# Substitutions in a minibinder against glutathione S-transferase

The target is a mammalian glutathione S-transferase.

Target sequence: MSSSSESTMVLGYWDIRGLAHAIRMLLEFTDSAYEEKRYTCGEAPDYDRSQWLDVKFKLGLDFPNLPYLLDGKNKITQSNAILRYIARKHNMCGETEEEKIRVDIIENQVMDFRMQLVQINYSPDHEKLKPQYVEQLPGKLKQFSLFLGKFSWFAGEKLTFVDFLAYDVLDQNRMFEPKCLDEFSNLKAFMCRFEALEKIAAYMQSDRFFRMPINNKMAKWGNKRIC

Starting binder sequence: MSEEEFLKQFLEQFIRAPLPRELKNFNESRYEDFKREARQEFIDFMKQFGIFQGFGGDQRAAERFFNRYGEPLLRARLRRYRQ

Structure prediction before any mutation:
């Protein structure tokens, strides 16, 4: 049994949802003690990044970037590595080989799906590209619906860190196209089930939670704070 | 529309943002170091928002992309900071 002395983790990221939303939800769900270092990007047209760049190489990170997590001697970058780090402490990475395979599939499929939305929302051609994305969205969601099937969570019957990734990306798409989940009853149920998790519901009602901005100031959608 | 066209537009926007203060003292003998630094900063920036997924994790493809489409823009930008 390891020492039970509590240490406070530090999560560093921009003051946006971005790649940190799933991490924040997982930290809250696991009752992890953490602080945030939130960096602010400057206004157009410069989008000054100096708040981050001035400290980037001073934090002792092996591959300096955002997001990062500091936990004592453990200094971690890559958002999915951060998620796995937290999840391993709580047995949320899949237990059986079948569960681990499903975790690996969904982790990668969700990141691909995220990129498809990110791409159109950061494009100067956002308004032109939006109708094409919306037309293709049911086909993308159908694949996730079929993969979830009758399971409660994407890896099977147990909650894992990939459900936090999936929830985030599905929620972004629901904010982007409000009725997109209406024809996928099991995805709607998944969203409700995730939101009903006690720690998640409490977090979403707290002052620490924000749903917007999703994206950096230079994006064409999801870049503005909404109260 | 194409992923390549998106990445070109994103790269152009990235290069228009202010570069580190070191470039205000730009020296032609350090151009290759500045290029390498700017290129890695572009890759790091894409990773911060999940955009690097567009290169499938292929660092060298992203570097070739920057050299082809980003380097001319970088040279033009650095002339404005010449002392």
């Amino acid at each position: 049994m390891s020492s039970s002395s509590e240490s406070t983790m530090v999560l560093g990221y921009w003051d946006i949802r971005g790649l940190a939303h799933a991490i924040r939800m997982l930290l809250e769900f696991t009752d992890s003690a953490y602080e945030e270092k939130r960096y602010t990007c400057g206004e157009a047209p410069d989008y000054d990044r100096s708040q981050w760049l001035d400290v980037k190489f001073k934090l002792g990170l092996d591959f300096p970037n955002l997001p990062y997590l500091l936990d004592g001697k453990n200094k971690i970058t890559q958002s999915n590595a951060i998620l796995r780090y937290i999840a391993r402490k709580h047995n949320m990475c899949g237990e059986t080989e079948e569960e681990k395979i499903r975790v690996d599939i969904i982790e990668n499929q969700v990141m691909d799906f995220r990129m498809q939305l990110v791409q159109i929302n950061y494009s100067p051609d956002h308004e032109k590209l939006k109708p094409q994305y919306v037309e293709q969205l049911p086909g993308k969601l159908k694949q996730f619906s079929l993969f979830l099937g009758k399971f409660s969570w994407f890896a099977g019957e147990k909650l894992t860190f990939v459900d936090f990734l999936a929830y985030d990306v599905l929620d972004q798409n629901r904010m982007f196209e409000p009725k997109c989940l209406d024809e996928f009853s099991n995805l709607k149920a998944f969203m409700c089930r995730f939101e009903a998790l006690e720690k998640i519901a409490a977090y979403m009602q707290s002052d620490r939670f924000f749903r917007m901005p999703i994206n950096n100031k230079m994006a064409k959608w999801g870049n503005k704070r909404i109260c | 529309m194409s992923e390549e066209e998106f990445l070109k537009q994103f790269l152009e926007q990235f290069i228009r943002a202010p570069l580190p203060r070191e470039l205000k003292n730009f020296n032609e003998s350090r151009y290759e170091d500045f290029k390498r630094e700017a290129r890695q900063e572009f890759i790091d920036f894409m990773k911060q928002f999940g955009i690097f997924q567009g290169f499938g994790g292929d660092q060298r493809a992203a570097e070739r992309f920057f050299n082809r489409y980003g380097e001319p823009l970088l040279r033009a930008r650095l002339r404005r900071y010449r002392q």

All structures and outcomes here come from computer prediction, and none is a laboratory measurement.

## E3P, K47I, F49D and I51T

In the starting binder, F49 lies against target W14, I16, Y122 and N216, and I51 against target V118 and Y122. Binder E3 and K47 make only marginal contact.

Predicted engagement of the target wanes sharply, and the starting sequence remains the working design. The variant has no reliable placement. A charged aspartate probably suits the largely nonpolar surroundings of position 49 poorly, although the other substitutions may contribute.

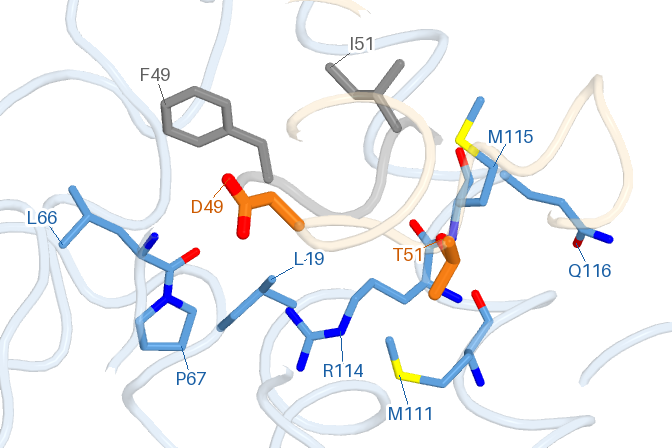
F49D and I51T, overlaid on the earlier pose near target L19, L66 and M115, with old side chains in gray, new ones in orange and target residues in blue. Only one of the repeated predictions is pictured each time, with dashes for its possible hydrogen bonds; the text follows the consensus of the predictions, so the two can differ.

## F14E and F49L

Binder F14 rests against target R49, while F49 occupies the site around target W14 and Y122.

This pair is predicted to weaken binding and is set aside. E14 forms a backbone hydrogen bond to target R49 and contacts M218, but L49 retains only target Y122. Among other rearrangements, binder E41 loses its salt bridge to target K56. Leucine may be too small to span the site as the phenyl ring does.

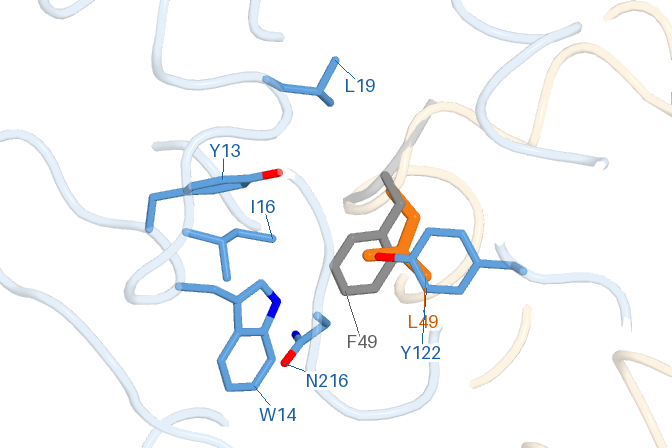
F49L beside target W14, I16, Y122 and N216.

## Q13R, L19Q, E22L and G54A

Binder Q13 contacts target M218, and G54 grazes target M115. Neither L19 nor E22 has a stable partner.

With these substitutions the binder is modelled to bind more tightly, and the variant becomes the working design. R13 keeps target M218, adds P124 and hydrogen-bonds to the backbone of Y122 and M218. Q19 reaches target R49, while L22 and A54 add no contacts. Arginine's length and hydrogen-bond donors plausibly help, but its share cannot be separated from the rest.

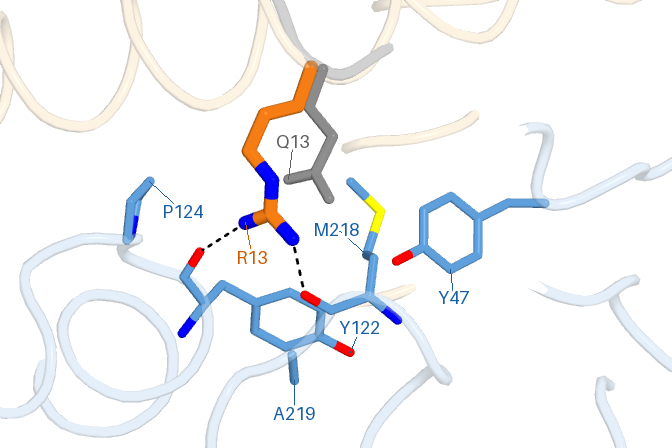
Q13R near target Y122, P124 and M218.

## Q9R, R13E, E41G and F49Y

Binder Q9 contacts target P124 and hydrogen-bonds to D125, and E41 pairs with target K56. The step also replaces the newly installed R13 and the ring of F49.

Computed binding is greatly diminished, so the working design stands. R9 keeps only target P124, E13 scarcely reaches M218, and G41 has no partner. Y49 hydrogen-bonds to target W14 but loses Y122. The simultaneous loss of several polar contacts is a likely cause.

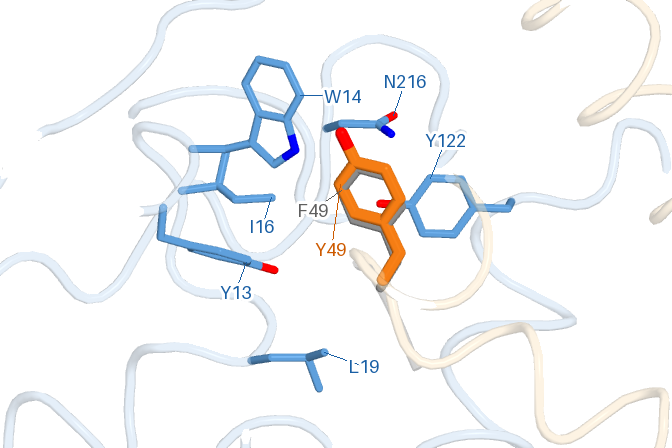
F49Y among target W14, I16, Y122 and N216.

## A17S, F49Y, Q53A and A54D

On binder helix 4, Q53 lies against target M111 and M115 and hydrogen-bonds to D112. Binder A17 and A54 are peripheral, and F49 is again exchanged for tyrosine.

Modelled engagement declines, and the variant is dropped. Y49 preserves the phenylalanine's contacts and adds hydrogen bonds to target W14 and N216. S17 stays marginal, and neither A53 nor D54 holds the target. Truncating Q53 may explain the decline, though a cost of burying the tyrosine hydroxyl is also possible.

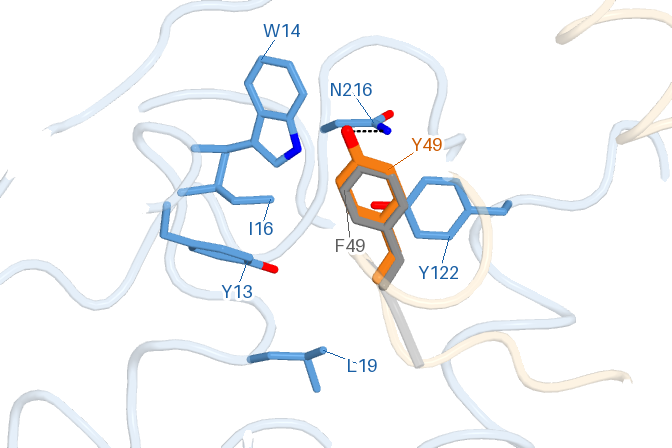
F49Y with target Y13, W14, Y122 and N216.

## F6L and Q9E

On binder helix 1, F6 covers target M115, Q119, Y122 and S123, and Q9 hydrogen-bonds to target D125.

The prediction is for much weaker binding, and neither substitution is kept. L6 touches only target Q119 and L129. E9 gains a hydrogen bond to target S123 but places its negative charge near D125. Reduced surface coverage and charge repulsion probably act together.

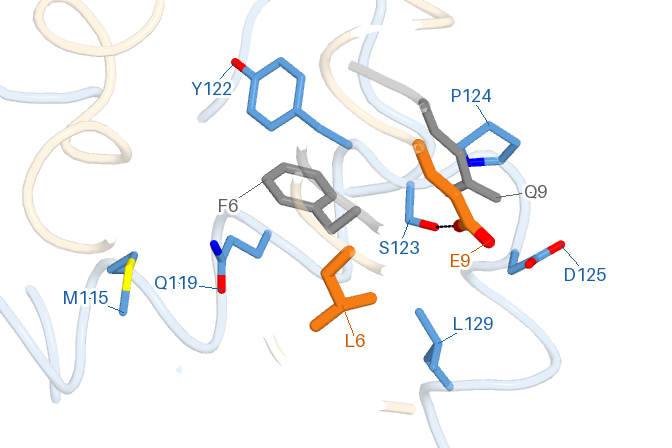
F6L and Q9E near target Q119, Y122, S123 and D125.

## A17K, I51Y and A54G

In the working design, I51 sits against target M115 and V118. Binder A17 skims target P45 and D46, and A54 skims target M115.

The variant is expected to be a far weaker binder and is discarded. K17 forms a salt bridge with target D46, and G54 remains marginal. Y51 trades target V118 for Q119, while binder F6 and Q53 both lose contacts. The bulky tyrosine may disturb the neighboring packing, which the new salt bridge would not repair.

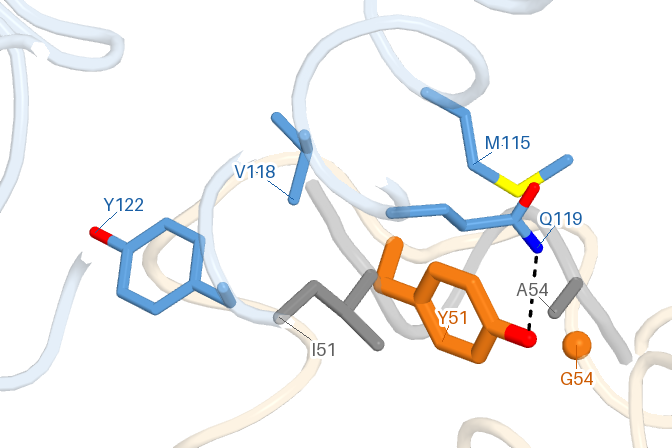
I51Y and A54G beside target M115, V118 and Q119.

## A17L and K47T

Both binder residues make only light contact, A17 with target P45 and D46, and K47 with target L19, N65, L66 and Q78.

Predicted binding is enhanced, and both substitutions enter the working design. L17 settles against target Y47 and M218, while T47 stays marginal. The gain comes despite the loss of binder Q9's hydrogen bond to target D125 and binder Q48's packing against target W14. Leucine probably covers nonpolar surface beyond alanine's reach, although K47T may also help.

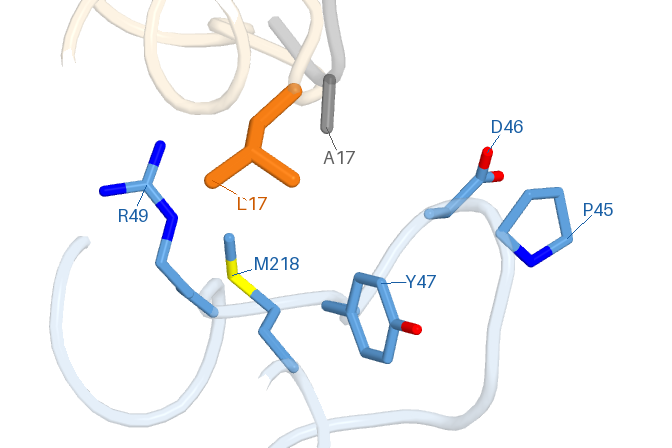
A17L near target D46, Y47 and M218.

## F6S, R21K and F45E

Binder F6 now contacts target Q119, Y122 and S123. R21 rests on target F57, and F45 lies against target R49 and M218.

Computed engagement falls steeply, leaving the working design in place. The binder shifts on the target, and S6 and K21 have no stable partners. E45 forms a salt bridge with target R49 but gives up M218. The ion pair seems a poor exchange for the lost aromatic surfaces.

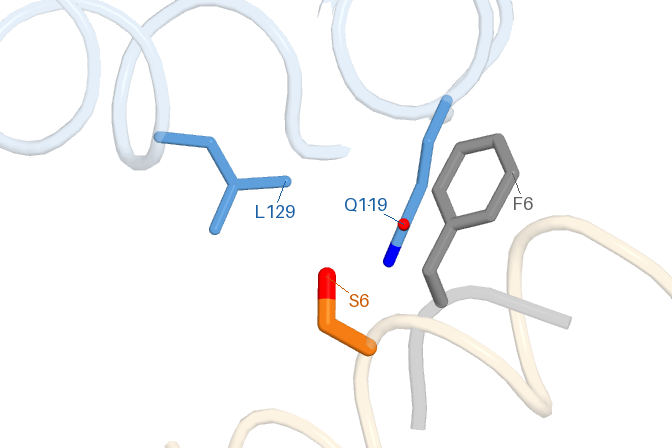
F6S near target Q119 and L129, with the previous binder overlaid on the new pose.

## F6T and Q9D

Binder F6 spans target Q119, Y122 and S123, whereas Q9 now only brushes target S123, P124 and D125.

These substitutions are predicted to weaken binding greatly and are not retained. T6 reaches only target Q119, and D9 contacts P124 while approaching the like-charged D125. As with F6L and Q9E, a smaller side chain and an adjacent repulsion are plausible causes that cannot be disentangled.

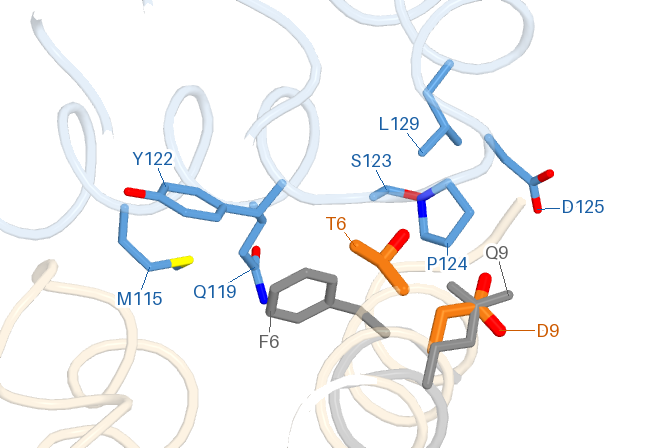
F6T and Q9D near target Q119, Y122, P124 and D125.

## E3L, R21I, E41Q and D44E

On binder helix 3, E41 and D44 both form salt bridges with target K56. D44 also contacts target N65, including a backbone hydrogen bond. Binder R21 touches target F57, and E3 is peripheral.

The modelled binder is neither appreciably tighter nor weaker, so the working design is unchanged. E44 reproduces the aspartate's contacts, but Q41 loses its salt bridge and I21 leaves the target. L3 stays marginal, and binder Q48 regains packing against target W14. An acid at position 44 may be enough to satisfy target K56.

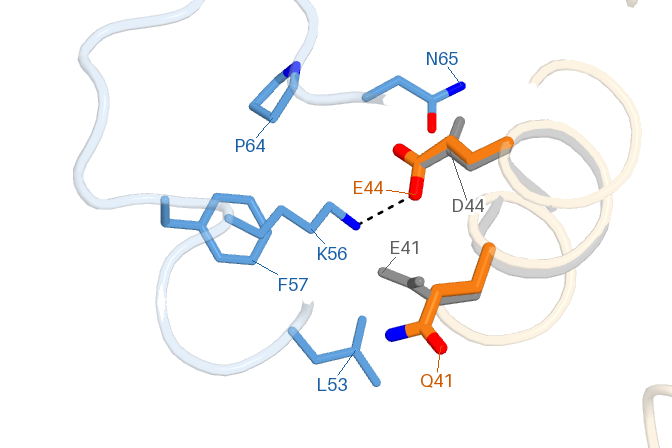
D44E and E41Q beside target K56 and N65.

## E3N, F6L, E41I and Q53R

Binder Q53 hydrogen-bonds to target D112, E41 pairs with target K56, and F6 lies over target Y122 and its neighbors. E3 has little contact.

Expected binding is severely diminished, and the variant is set aside. No dependable pose emerges, so any pairing of R53 with target D112 cannot be assessed. Losing the ring at position 6 is one candidate cause among several.

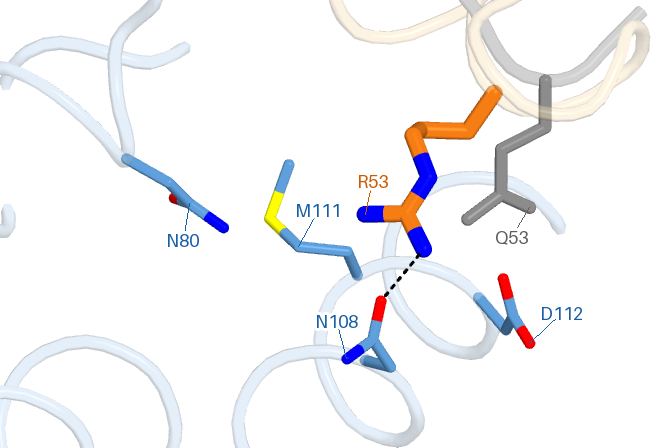
Q53R near target N108, M111 and D112.

## T47H and Q48V

Binder Q48 hydrogen-bonds to target W14 and N65, makes a backbone hydrogen bond to Y13 and lies against L66. T47 only grazes target L19, N65 and Q78.

Predicted engagement drops markedly, and the working design stands. The variant cannot be placed with confidence. Valine lacks glutamine's hydrogen-bonding amide and is less favorable in a helix, which may explain the result, although histidine could also crowd position 47.

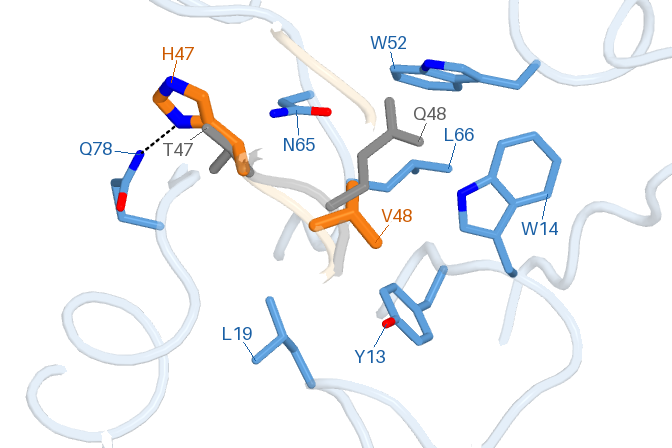
Q48V and T47H near target Y13, W14, N65 and L66.

## F6S and R21L

Binder F6 contacts target Q119, Y122 and S123, and R21 contacts target F57.

Binding is computed to be far weaker, and the pair is dropped. The model finds no trustworthy pose. Because R21I occurs in a variant with essentially unchanged predicted binding, F6S is the likelier cause.

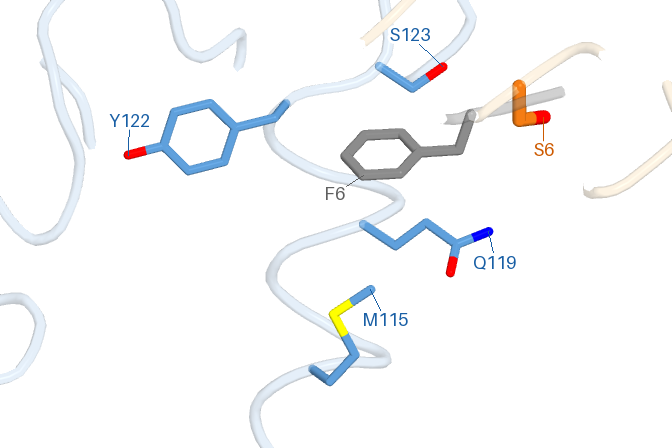
F6S overlaid on the earlier pose, beside target M115, Q119, Y122 and S123.

## F14L, L17Q, D44A and F49W

Binder L17 contacts target Y47 and M218, D44 engages target K56 and N65, and F49 fills the site at target W14 and Y122. F14 only brushes target R49.

The result is a much weaker predicted binder, which is not carried forward. Its position on the target is unresolved. Tryptophan may be too large at position 49, but the loss of leucine's nonpolar contact and aspartate's charge could matter as much.

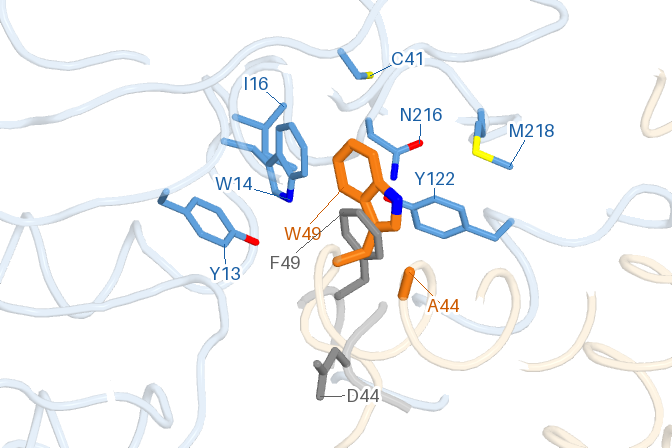
F49W and D44A near target W14, I16, Y122 and N216.

## P18Q, Q19L and Q48A

In the binder loop, P18 touches target D46, and both P18 and Q19 hydrogen-bond to target R49, the proline through a backbone contact. Binder Q48 hydrogen-bonds to target Y13, W14 and N65.

Modelled binding is strongly diminished, so the working design is retained. Q18 hydrogen-bonds to target R49, but L19 has no partner. A48 keeps the backbone bond to target Y13 and the contact with L66, while losing W14 and N65. Binder R21 gains a salt bridge to target D54, but F49 loses target Y122. The missing amides at positions 19 and 48 probably contribute.

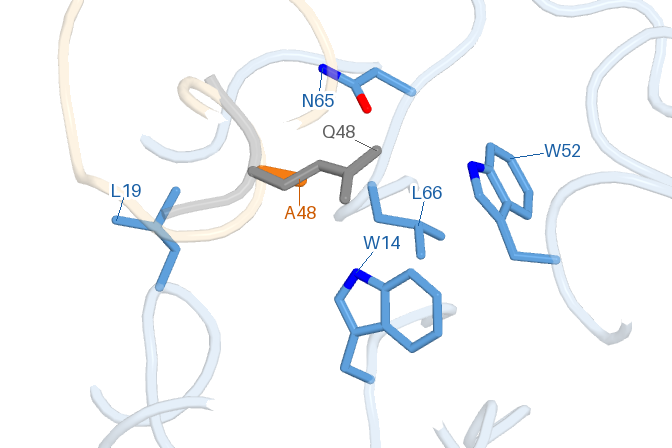
Q48A beside target W14, N65 and L66.

## E3N, P18L and A38V

Binder P18 contacts target D46 and R49. E3 skims target M115 and Q119, and A38 has no stable partner.

Predicted engagement intensifies, and the variant becomes the working design. The new side chains do not explain this directly, since N3 is marginal and L18 and V38 make no steady contact. Binder Q19, however, gains hydrogen bonds to the backbone of target Y47 and R49 and contact with D48, while R13 loses its bond to target Y122. Removing proline may free the loop to seat Q19 better.

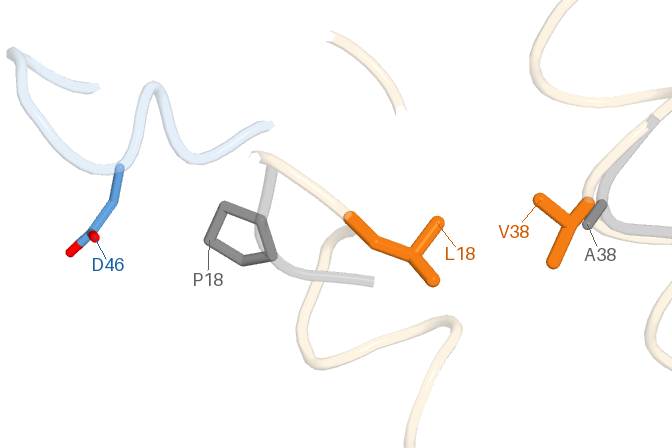
P18L and A38V, with target D46.

## The resulting design

The best design overall carries E3N, Q13R, A17L, P18L, L19Q, E22L, A38V, K47T and G54A. It is predicted to bind far better than the start, with a confidently modelled interface.

Final binder sequence: MSNEEFLKQFLERFIRLLQPRLLKNFNESRYEDFKREVRQEFIDFMTQFGIFQAFGGDQRAAERFFNRYGEPLLRARLRRYRQ

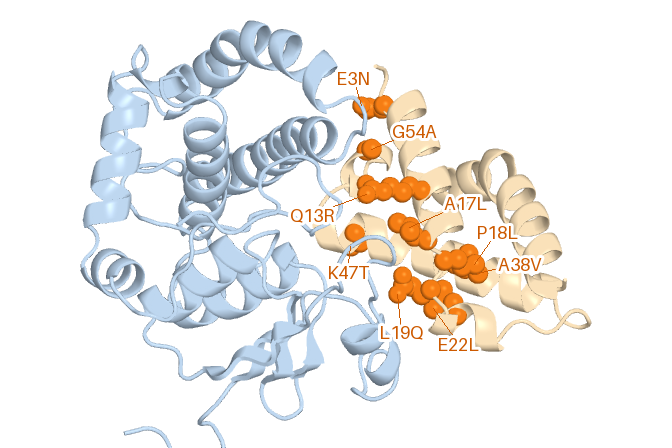
The final complex, with the target in pale blue, the binder in pale orange and the side chains that differ from the start as orange spheres.

## What the predictions favor

No substitution is tested alone, so these preferences are inferences. The predictions favor phenylalanine at binder position 6, over target M115, Q119, Y122 and S123, and at position 49, against target W14, I16, Y122 and N216. Every variant replacing either ring fares worse. More limited evidence supports keeping F45 against target R49 and M218, and I51 against target V118.

Among polar contacts, they favor glutamine at binder position 48 for target W14 and N65, and at position 53 for target D112. An acid at position 44 suits target K56, with either aspartate or glutamate apparently tolerated, while the charge at position 41 seems more dispensable.

The predicted gains accompany new contacts from the end of binder helix 1 and the following loop. These call for arginine at position 13 against target M218, leucine at 17 against target Y47, and glutamine at 19 bonding to the backbone of target D46, Y47 and R49, possibly helped by removing proline at 18.

The predictions disfavor an acid at binder position 9 near target D125, a bulky ring at 51, loss of the amide at 48, and giving up established packing for a new salt bridge.